The target is Immunity protein 63 domain-containing protein.

Target sequence: MVSNFGELQKTVSLIGAKLGAPKSMLLVRESSPEDGTPHVEFKSEGFEYVSSERGYEIFRKHTHSLDELLFWIISRVAFNMAVDYELSHRAAGKDSRIMIFEKYLSELSRINKEWGKKASDEIEAVLLAAPFSDS

Starting minibinder: DDDDEEIEERLEDLIKRLLKILIFQELQGEPVGSPRDVDRFVDRLFEGDDPEEFREAIDELIERIESSEGNPRVNRKVIRLLRRIYDLARRR

Here is the predicted structure of the unmutated complex.
């Protein structure tokens, strides 16, 4: 029961265009390239988002929700772009996570308010355990 | 000259992959090693000019990852990347 990769790809591409992401970042994989890049498996009652490398499964996440699947796909794109942004704009002596998290949160919030809230909660949990360490 | 440029480009690509894994795992609540070790490591990689300090940073991070309780499959991938970065950097 797999009939939706084309529709999923279209949806990811439309949302990803709002991030300014290149088309190559927005490719939805139908099977594992075995380098850790996630792929999507359609199931009878939802979706699985799976990462594997060299025959080993790194993670497998299941959801019934298209919105949750899209969050997993798009947030990874936004995060990768935020890292690329930080590397182009590094400030000596600053915690690199400051710029990365600000950019990641800003972009997700701009395209989806609920996704922005989820990203904010993730960042807050990180900072409770490992606060910024500006010198 | 052309070989040096290729090595630098490949090194930058590997370091980007490493950073994306390390910081994304932190964001997912499954940090590789310690978040403070990651931050210190990144600074040493980008700010240091001394090949010995570069090698020490890599060795120290590998040791901390090997002693950590994180996801063993992510840890193994990070260690492989660190070794590739070390090997590639020795050639420049």
């Amino acid at each position: 029961m797999v009939s939706n990769f084309g529709e999923l790809q279209k949806t990811v591409s439309l949302i990803g265009a709002k991030l300014g992401a290149p088309k190559s970042m927005l490719l939805v994989r139908e099977s594992s390239p075995e380098d850790g890049t996630p792929h999507v498996e359609f199931k009878s009652e939802g979706f699985e988002y799976v990462s594997s490398e060299r025959g080993y499964e790194i993670f497998r996440k299941h959801t019934h929700s298209l919105d949750e699947l899209l969050f997993w796909i798009i947030s990874r794109v936004a995060f990768n772009m935020a890292v690329d942004y930080e590397l182009s704009h590094r400030a000596a002596g600053k915690d690199s996570r400051i710029m990365i998290f600000e950019k990641y949160l800003s972009e997700l919030s701009r395209i989806n308010k609920e996704w922005g809230k989820k990203a904010s909660d993730e960042i807050e949990a990180v900072l409770l355990a490992a606060p910024f360490s500006d010198s | 000259d052309d070989d040096d440029e290729e090595i630098e480009e490949r090194l930058e690509d590997l370091i980007k992959r490493l950073l994306k894994i390390l910081i994304f795992q932190e964001l997912q609540g499954e940090p590789v090693g310690s978040p403070r070790d990651v931050d210190r490591f990144v600074d040493r990689l980008f700010e240091g000019d001394d090949p010995e300090e570069f090698r020490e940073a890599i060795d120290e991070l590998i040791e901390r990852i090997e002693s950590s309780e994180g996801n063993p499959r992510v840890n193994r991938k990070v260690i492989r990347l660190l070794r590739r970065i070390y090997d590639l950097a020795r050639r420049r």

All structures and binding effects here are model predictions, so experiments might show something different.

The first variant makes the binder mutations E26→M/V74→L. In helix 1, E26 rests against target V126 and forms a salt bridge with target R97, while V74 in helix 4 only grazes target I58. The predicted effect on the binder's hold is to tighten it, and this becomes the working design. M26 keeps V126 but gives up R97, and L74 settles against I58. The pose shifts, bringing binder K16 to target V83, D84 and S88 and taking binder L27 off target F79, F101 and E122. Better hydrophobic packing may explain the gain, though neither mutation can be credited separately.

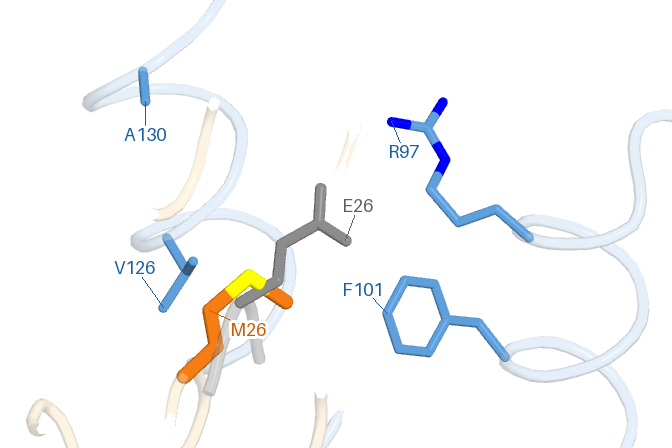
E26→M near target R97, F101, V126 and A130, with the old side chain gray, the new one orange and target residues blue. In every panel, a dashed line is a polar contact in that particular model; the text follows the consensus of the predictions, so the two can differ.

Next, L19→I changes a helix 1 leucine that lies against target V83 and L87. The takeaway is that predicted binding deteriorates sharply, so L19 stays. No reliable pose emerges. Isoleucine has the same size as leucine but branches nearer the backbone, which may suit both the helix and this hydrophobic patch less well.

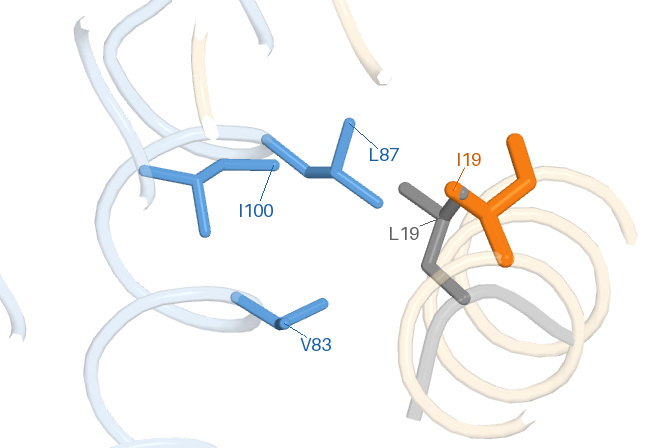
L19→I laid onto the earlier pose, with target V83, L87 and I100.

I21→F enlarges a helix 1 residue that has no consistent target contact. This binder is predicted to be a weaker hit than the working design and is set aside. F21 reaches target I58, and other contacts appear, but binder K16 loses target V83 and S88, and binder F46 loses target I100. The ring may win its contact at the expense of the fit elsewhere.

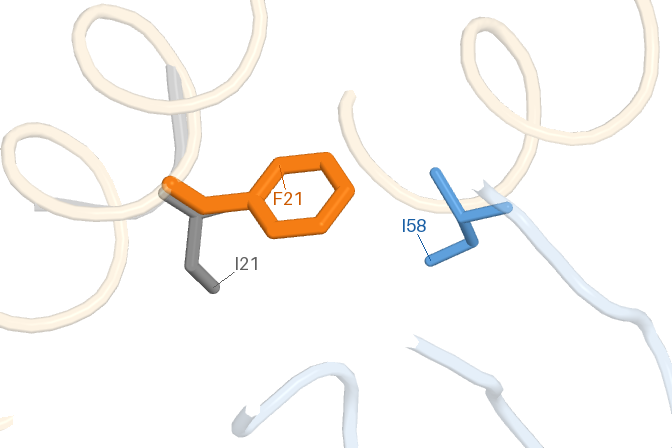
I21→F beside target I58.

L19→I/P35→S alters both the leucine on target V83 and L87 and a helix 2 proline on target V126. The modelled hold is far looser, and neither mutation is kept. The binder cannot be placed with confidence. L19→I did this alone, so the pair says little about the serine.

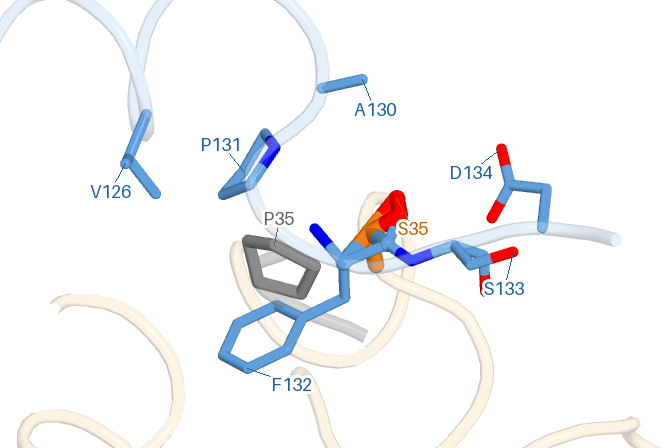
P35→S near target V126, A130 and P131.

G33→D puts an acidic side chain on a loop glycine that makes no lasting contact with the target. Predicted binding deteriorates greatly, and G33 stays. There is no dependable pose, and contacts offer no explanation. Glycine allows backbone angles that other residues resist, and the loop may need that freedom.

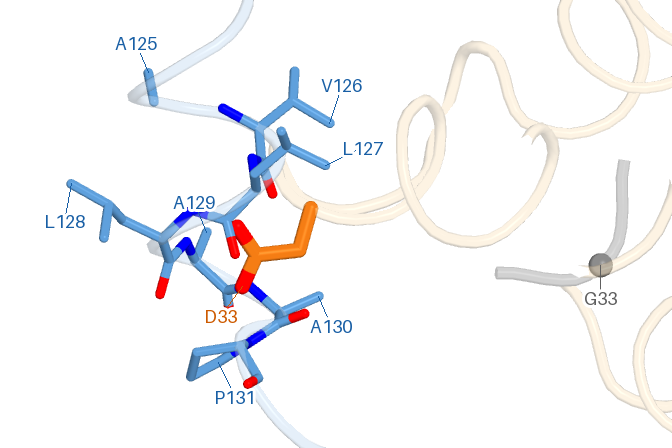
G33→D laid onto the earlier pose, with target residues A125 through P131.

In E30→Y/R73→E, the loop residue E30 starts out just brushing target I58 and F59. R73, in helix 4, lies against target E53 and Y56 and hydrogen-bonds to the backbone of target R54. The variant is computed to be a stronger hit and becomes the working design. Y30 now packs against F59, and E73 against E53, R54 and Y56. Pairing aromatic rings and replacing a positive charge near R54 with a negative one could each help, but their effects are not separated.

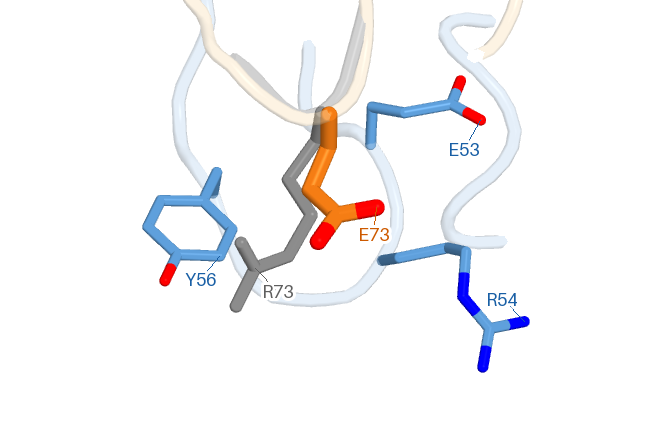
R73→E among target E53, R54 and Y56.

P35→M replaces the helix 2 proline, which now sits against target A130. The expected effect is a much looser hold, so the proline remains. No trustworthy pose is found. Methionine is nonpolar but long and flexible, which suggests that this position depends on proline's compact shape or its restraint of the backbone.

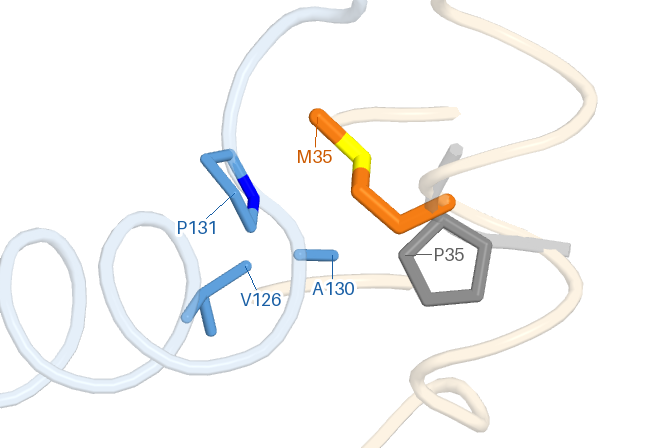
P35→M near target V126, A130 and P131.

P35→F/R64→E changes that same proline on target A130, along with a helix 3 arginine lacking any regular target contact. Predicted binding falls steeply, and the working design stands. F35 meets target R97 in a shifted pose, while E64 finds no partner. Binder I23 and M26 also gain R97, but binder F24 loses target P38 and R76, and binder L27 loses target I123. The new arrangement may sacrifice more useful packing than it adds.

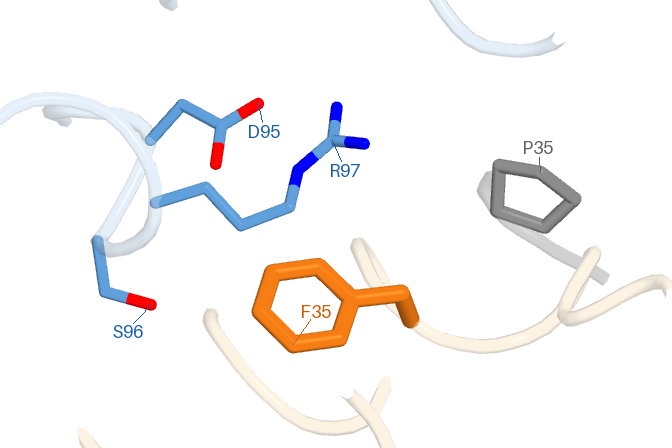
P35→F with target D95, S96 and R97, the old binder laid onto the new pose.

Q28→R changes a helix 1 glutamine that touches target F59 and hydrogen-bonds to target K61. The result is a far weaker predicted hit than the working design, and Q28 is retained. The pose is uncertain. Glutamine can accept a hydrogen bond from lysine, whereas arginine would probably bring charge repulsion and extra bulk.

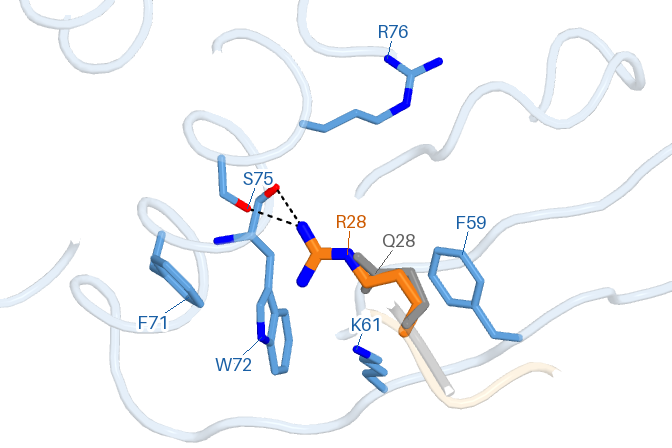
Q28→R with nearby target residues, including F59, K61 and W72.

F24→A/P35→Q removes a helix 1 ring lying against target P38, F59 and R76, and replaces the proline on target A130. The computed hold is much looser, so both mutations are dropped. No convincing pose results. Alanine could leave a gap at the interface, but replacing P35 has already been costly by itself, so the blame cannot be assigned.

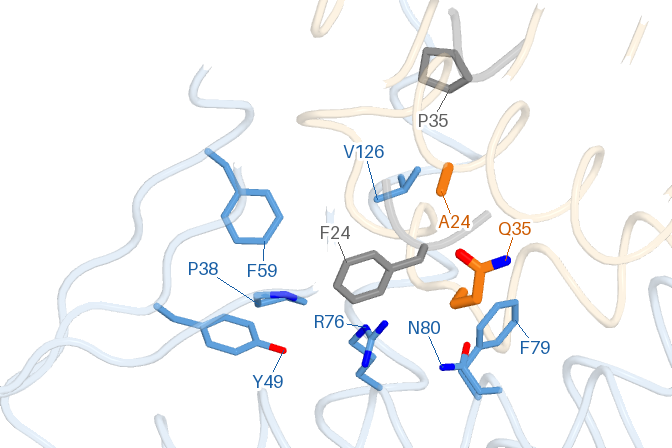
F24→A/P35→Q laid onto the earlier pose, with target residues including P38, F59, R76 and V126.

F24→W exchanges the same ring, on target P38, F59 and R76, for a larger one. Here the takeaway is that predicted binding improves, and W24 joins the working design. It packs against target S75, R76 and F79, although binder L19 loses target V83 and binder Q28 loses target F59. The broad indole probably covers this part of the target helix better than phenylalanine does.

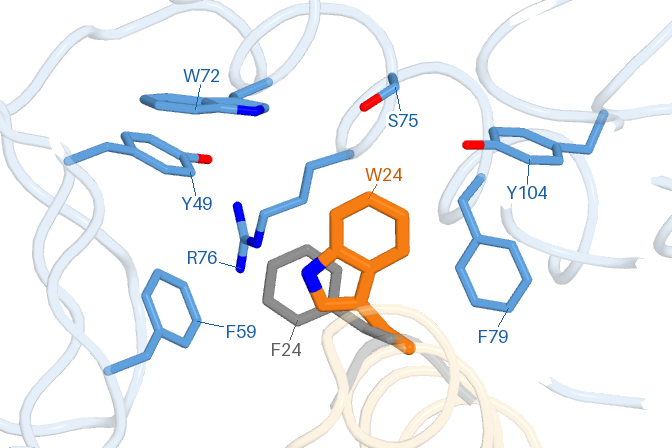
F24→W among target residues including F59, S75, R76 and F79.

P35→S is now made alone, at a proline that only skims target A130. This binder is modelled as a much weaker hit and is discarded. It has no reliable pose. Since small and large replacements both fare badly, proline's effect on the backbone seems a likelier explanation than its size or its light contact.

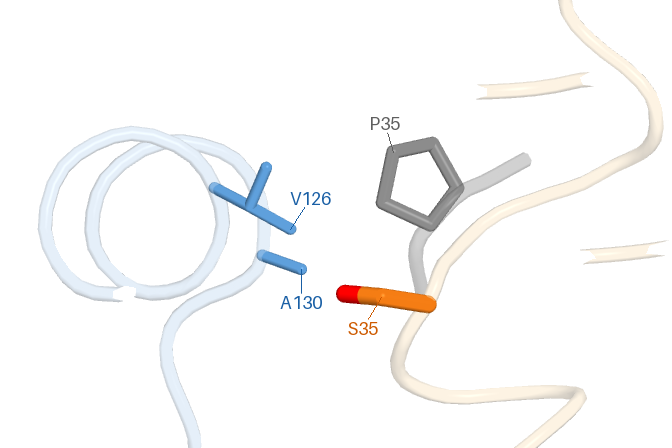
P35→S laid onto the earlier pose, with target V126 and A130.

Y30→Q/K77→I changes the loop tyrosine on target F59 and a helix 4 lysine, which forms a salt bridge with target E53 and a hydrogen bond to the backbone of target D35. The predicted hold loosens greatly, so Y30 and K77 stay. Q30 has no stable contact, and I77 touches target E53 and I58 without the polar bonds. Binder R80 gains a salt bridge to E53, but binder K16 loses target V83, D84 and S88. Losing the ring, the lysine's charge or both could account for the drop.

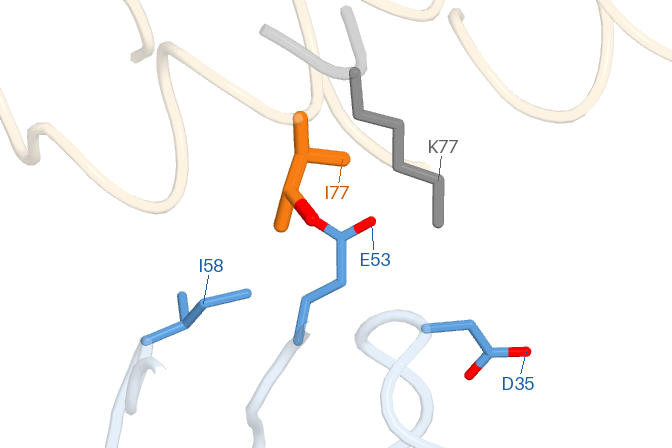
K77→I beside target D35, E53 and I58.

D4→L/E6→R replaces two acidic residues early in helix 1, neither in sustained contact with the target. Computed binding deteriorates severely, and the pair is not kept. The binder's placement is uncertain, and contacts do not explain why. Acidic residues often stabilize the start of a helix, so the cost may lie in the binder's own fold.

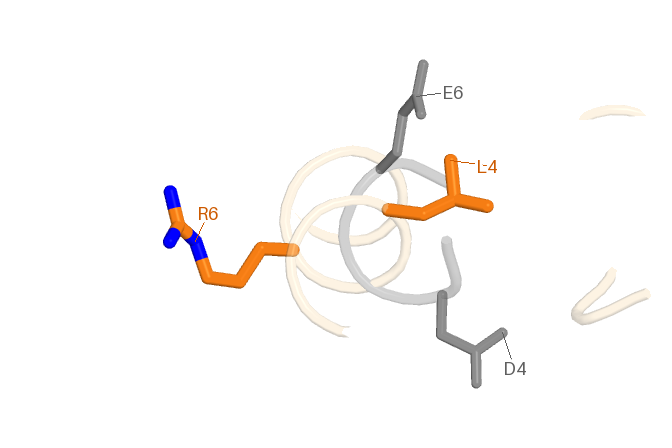
D4→L/E6→R laid onto the earlier pose, with no target residue close enough to draw.

D4→L/V38→L combines the same D4 mutation with a larger side chain in helix 2, where V38 also has no regular target partner. The prediction is a far weaker hit than the working design, which remains unchanged. Again there is no credible pose or explanation from contacts. D4→L is common to both pairs and therefore suspect, but it has not been isolated.

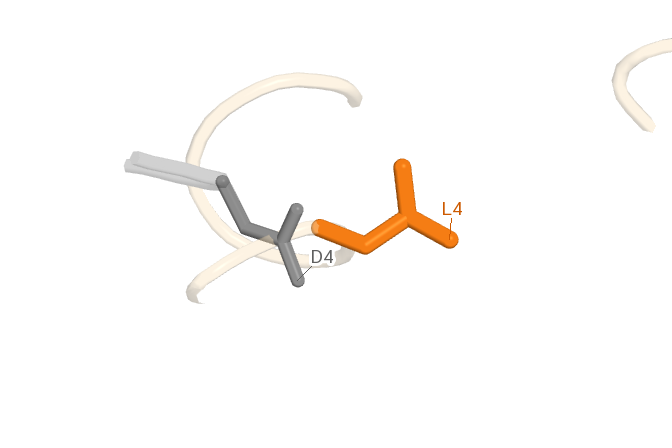
D4→L laid onto the earlier pose, with no target residue near enough to show.

I21→F/G33→D brings together mutations in helix 1 and the following loop, at residues without persistent target contacts. The expected hold is far looser, and neither is adopted. No dependable pose appears. Each was unfavorable alone in an earlier design, G33→D more so, and the same problems probably persist.

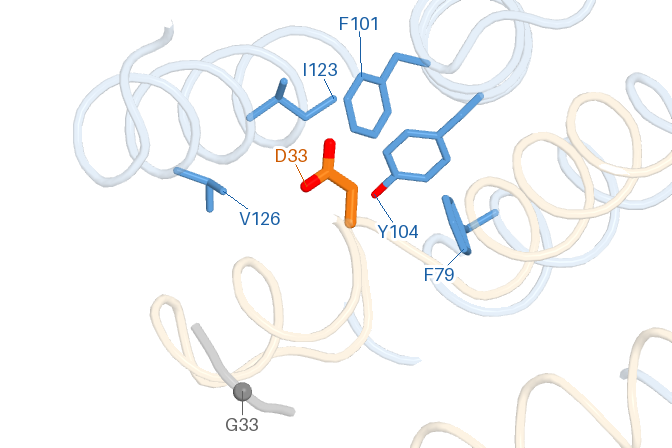
G33→D laid onto the earlier pose, with target F79, F101, Y104, I123 and V126.

L74→D/K77→F changes the helix 4 leucine on target I58 and the lysine that bonds to target D35 and E53. Predicted binding deteriorates sharply, so both residues stay as they were. The pose cannot be trusted. Either mismatch might be responsible: aspartate puts a charge against a hydrophobic residue, and phenylalanine cannot make the lysine's polar bonds.

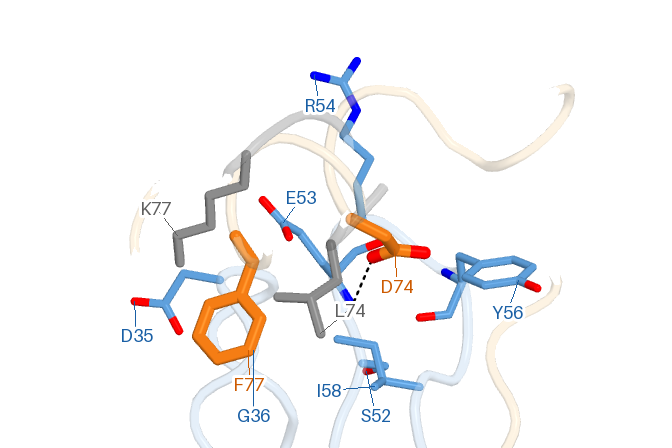
L74→D/K77→F near target residues including D35, E53 and I58.

K20→A/Y30→E alters a helix 1 lysine that lies along target N80 and V83 and forms a salt bridge with target D84, together with the tyrosine on target F59. The binder is computed to be a much weaker hit and is set aside. No clear pose emerges. It plausibly suffers from losing the salt bridge, the aromatic packing or both.

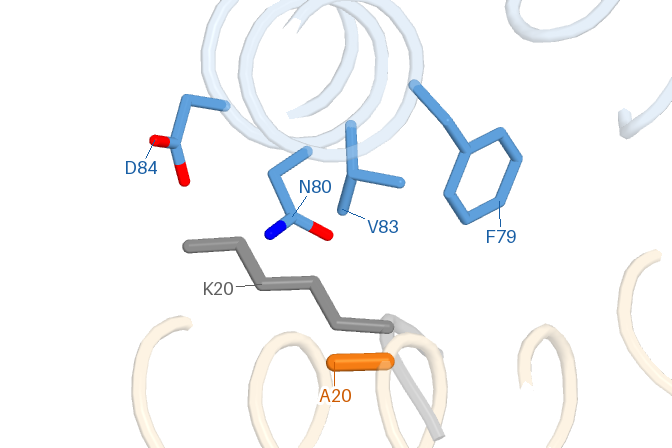
K20→A laid onto the earlier pose, with target F79, N80, V83 and D84.

The best design overall carries F24→W/E26→M/E30→Y/R73→E/V74→L and is predicted to bind far better than the starting minibinder.

Final sequence: DDDDEEIEERLEDLIKRLLKILIWQMLQGYPVGSPRDVDRFVDRLFEGDDPEEFREAIDELIERIESSEGNPELNRKVIRLLRRIYDLARRR

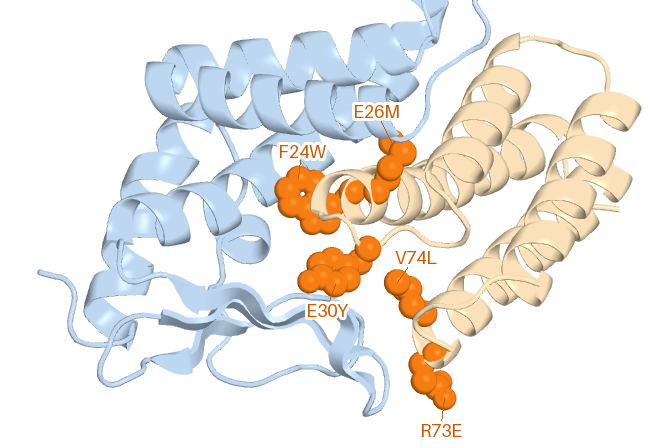
The final complex, with the target pale blue, the binder pale orange and side chains that differ from the start as orange spheres.

Against this target, the predictions favor a hydrophobic face on binder helix 1. It has leucine at 19 against target L87, a large aromatic at 24 against target S75, R76 and F79, and I23, M26 and L27 covering target F79, F101, I123 and V126. Polar side chains border it: binder K16 hydrogen-bonds to target S88, binder K20 pairs with target D84, and the neutral binder Q28 bonds to target K61. From helix 2, binder D39 pairs with target R97, and binder F46 rests on target L87 and S96.

Along the target's strands, the favored combination is an aromatic at binder position 30 for target F59, a hydrophobic residue at 74 for target I58, an acid at 73 that forms a salt bridge with target R54 in the final model, and lysine at 77 for target E53 and D35. These preferences, like methionine at 26, come from paired mutations and are individually less certain.

The predictions argue against isoleucine at binder position 19, phenylalanine at 21, arginine at 28 and aspartate at 33. They also favor keeping binder P35 and, more tentatively, the acidic start of helix 1, since residues that make little contact may still hold the binding surface in shape.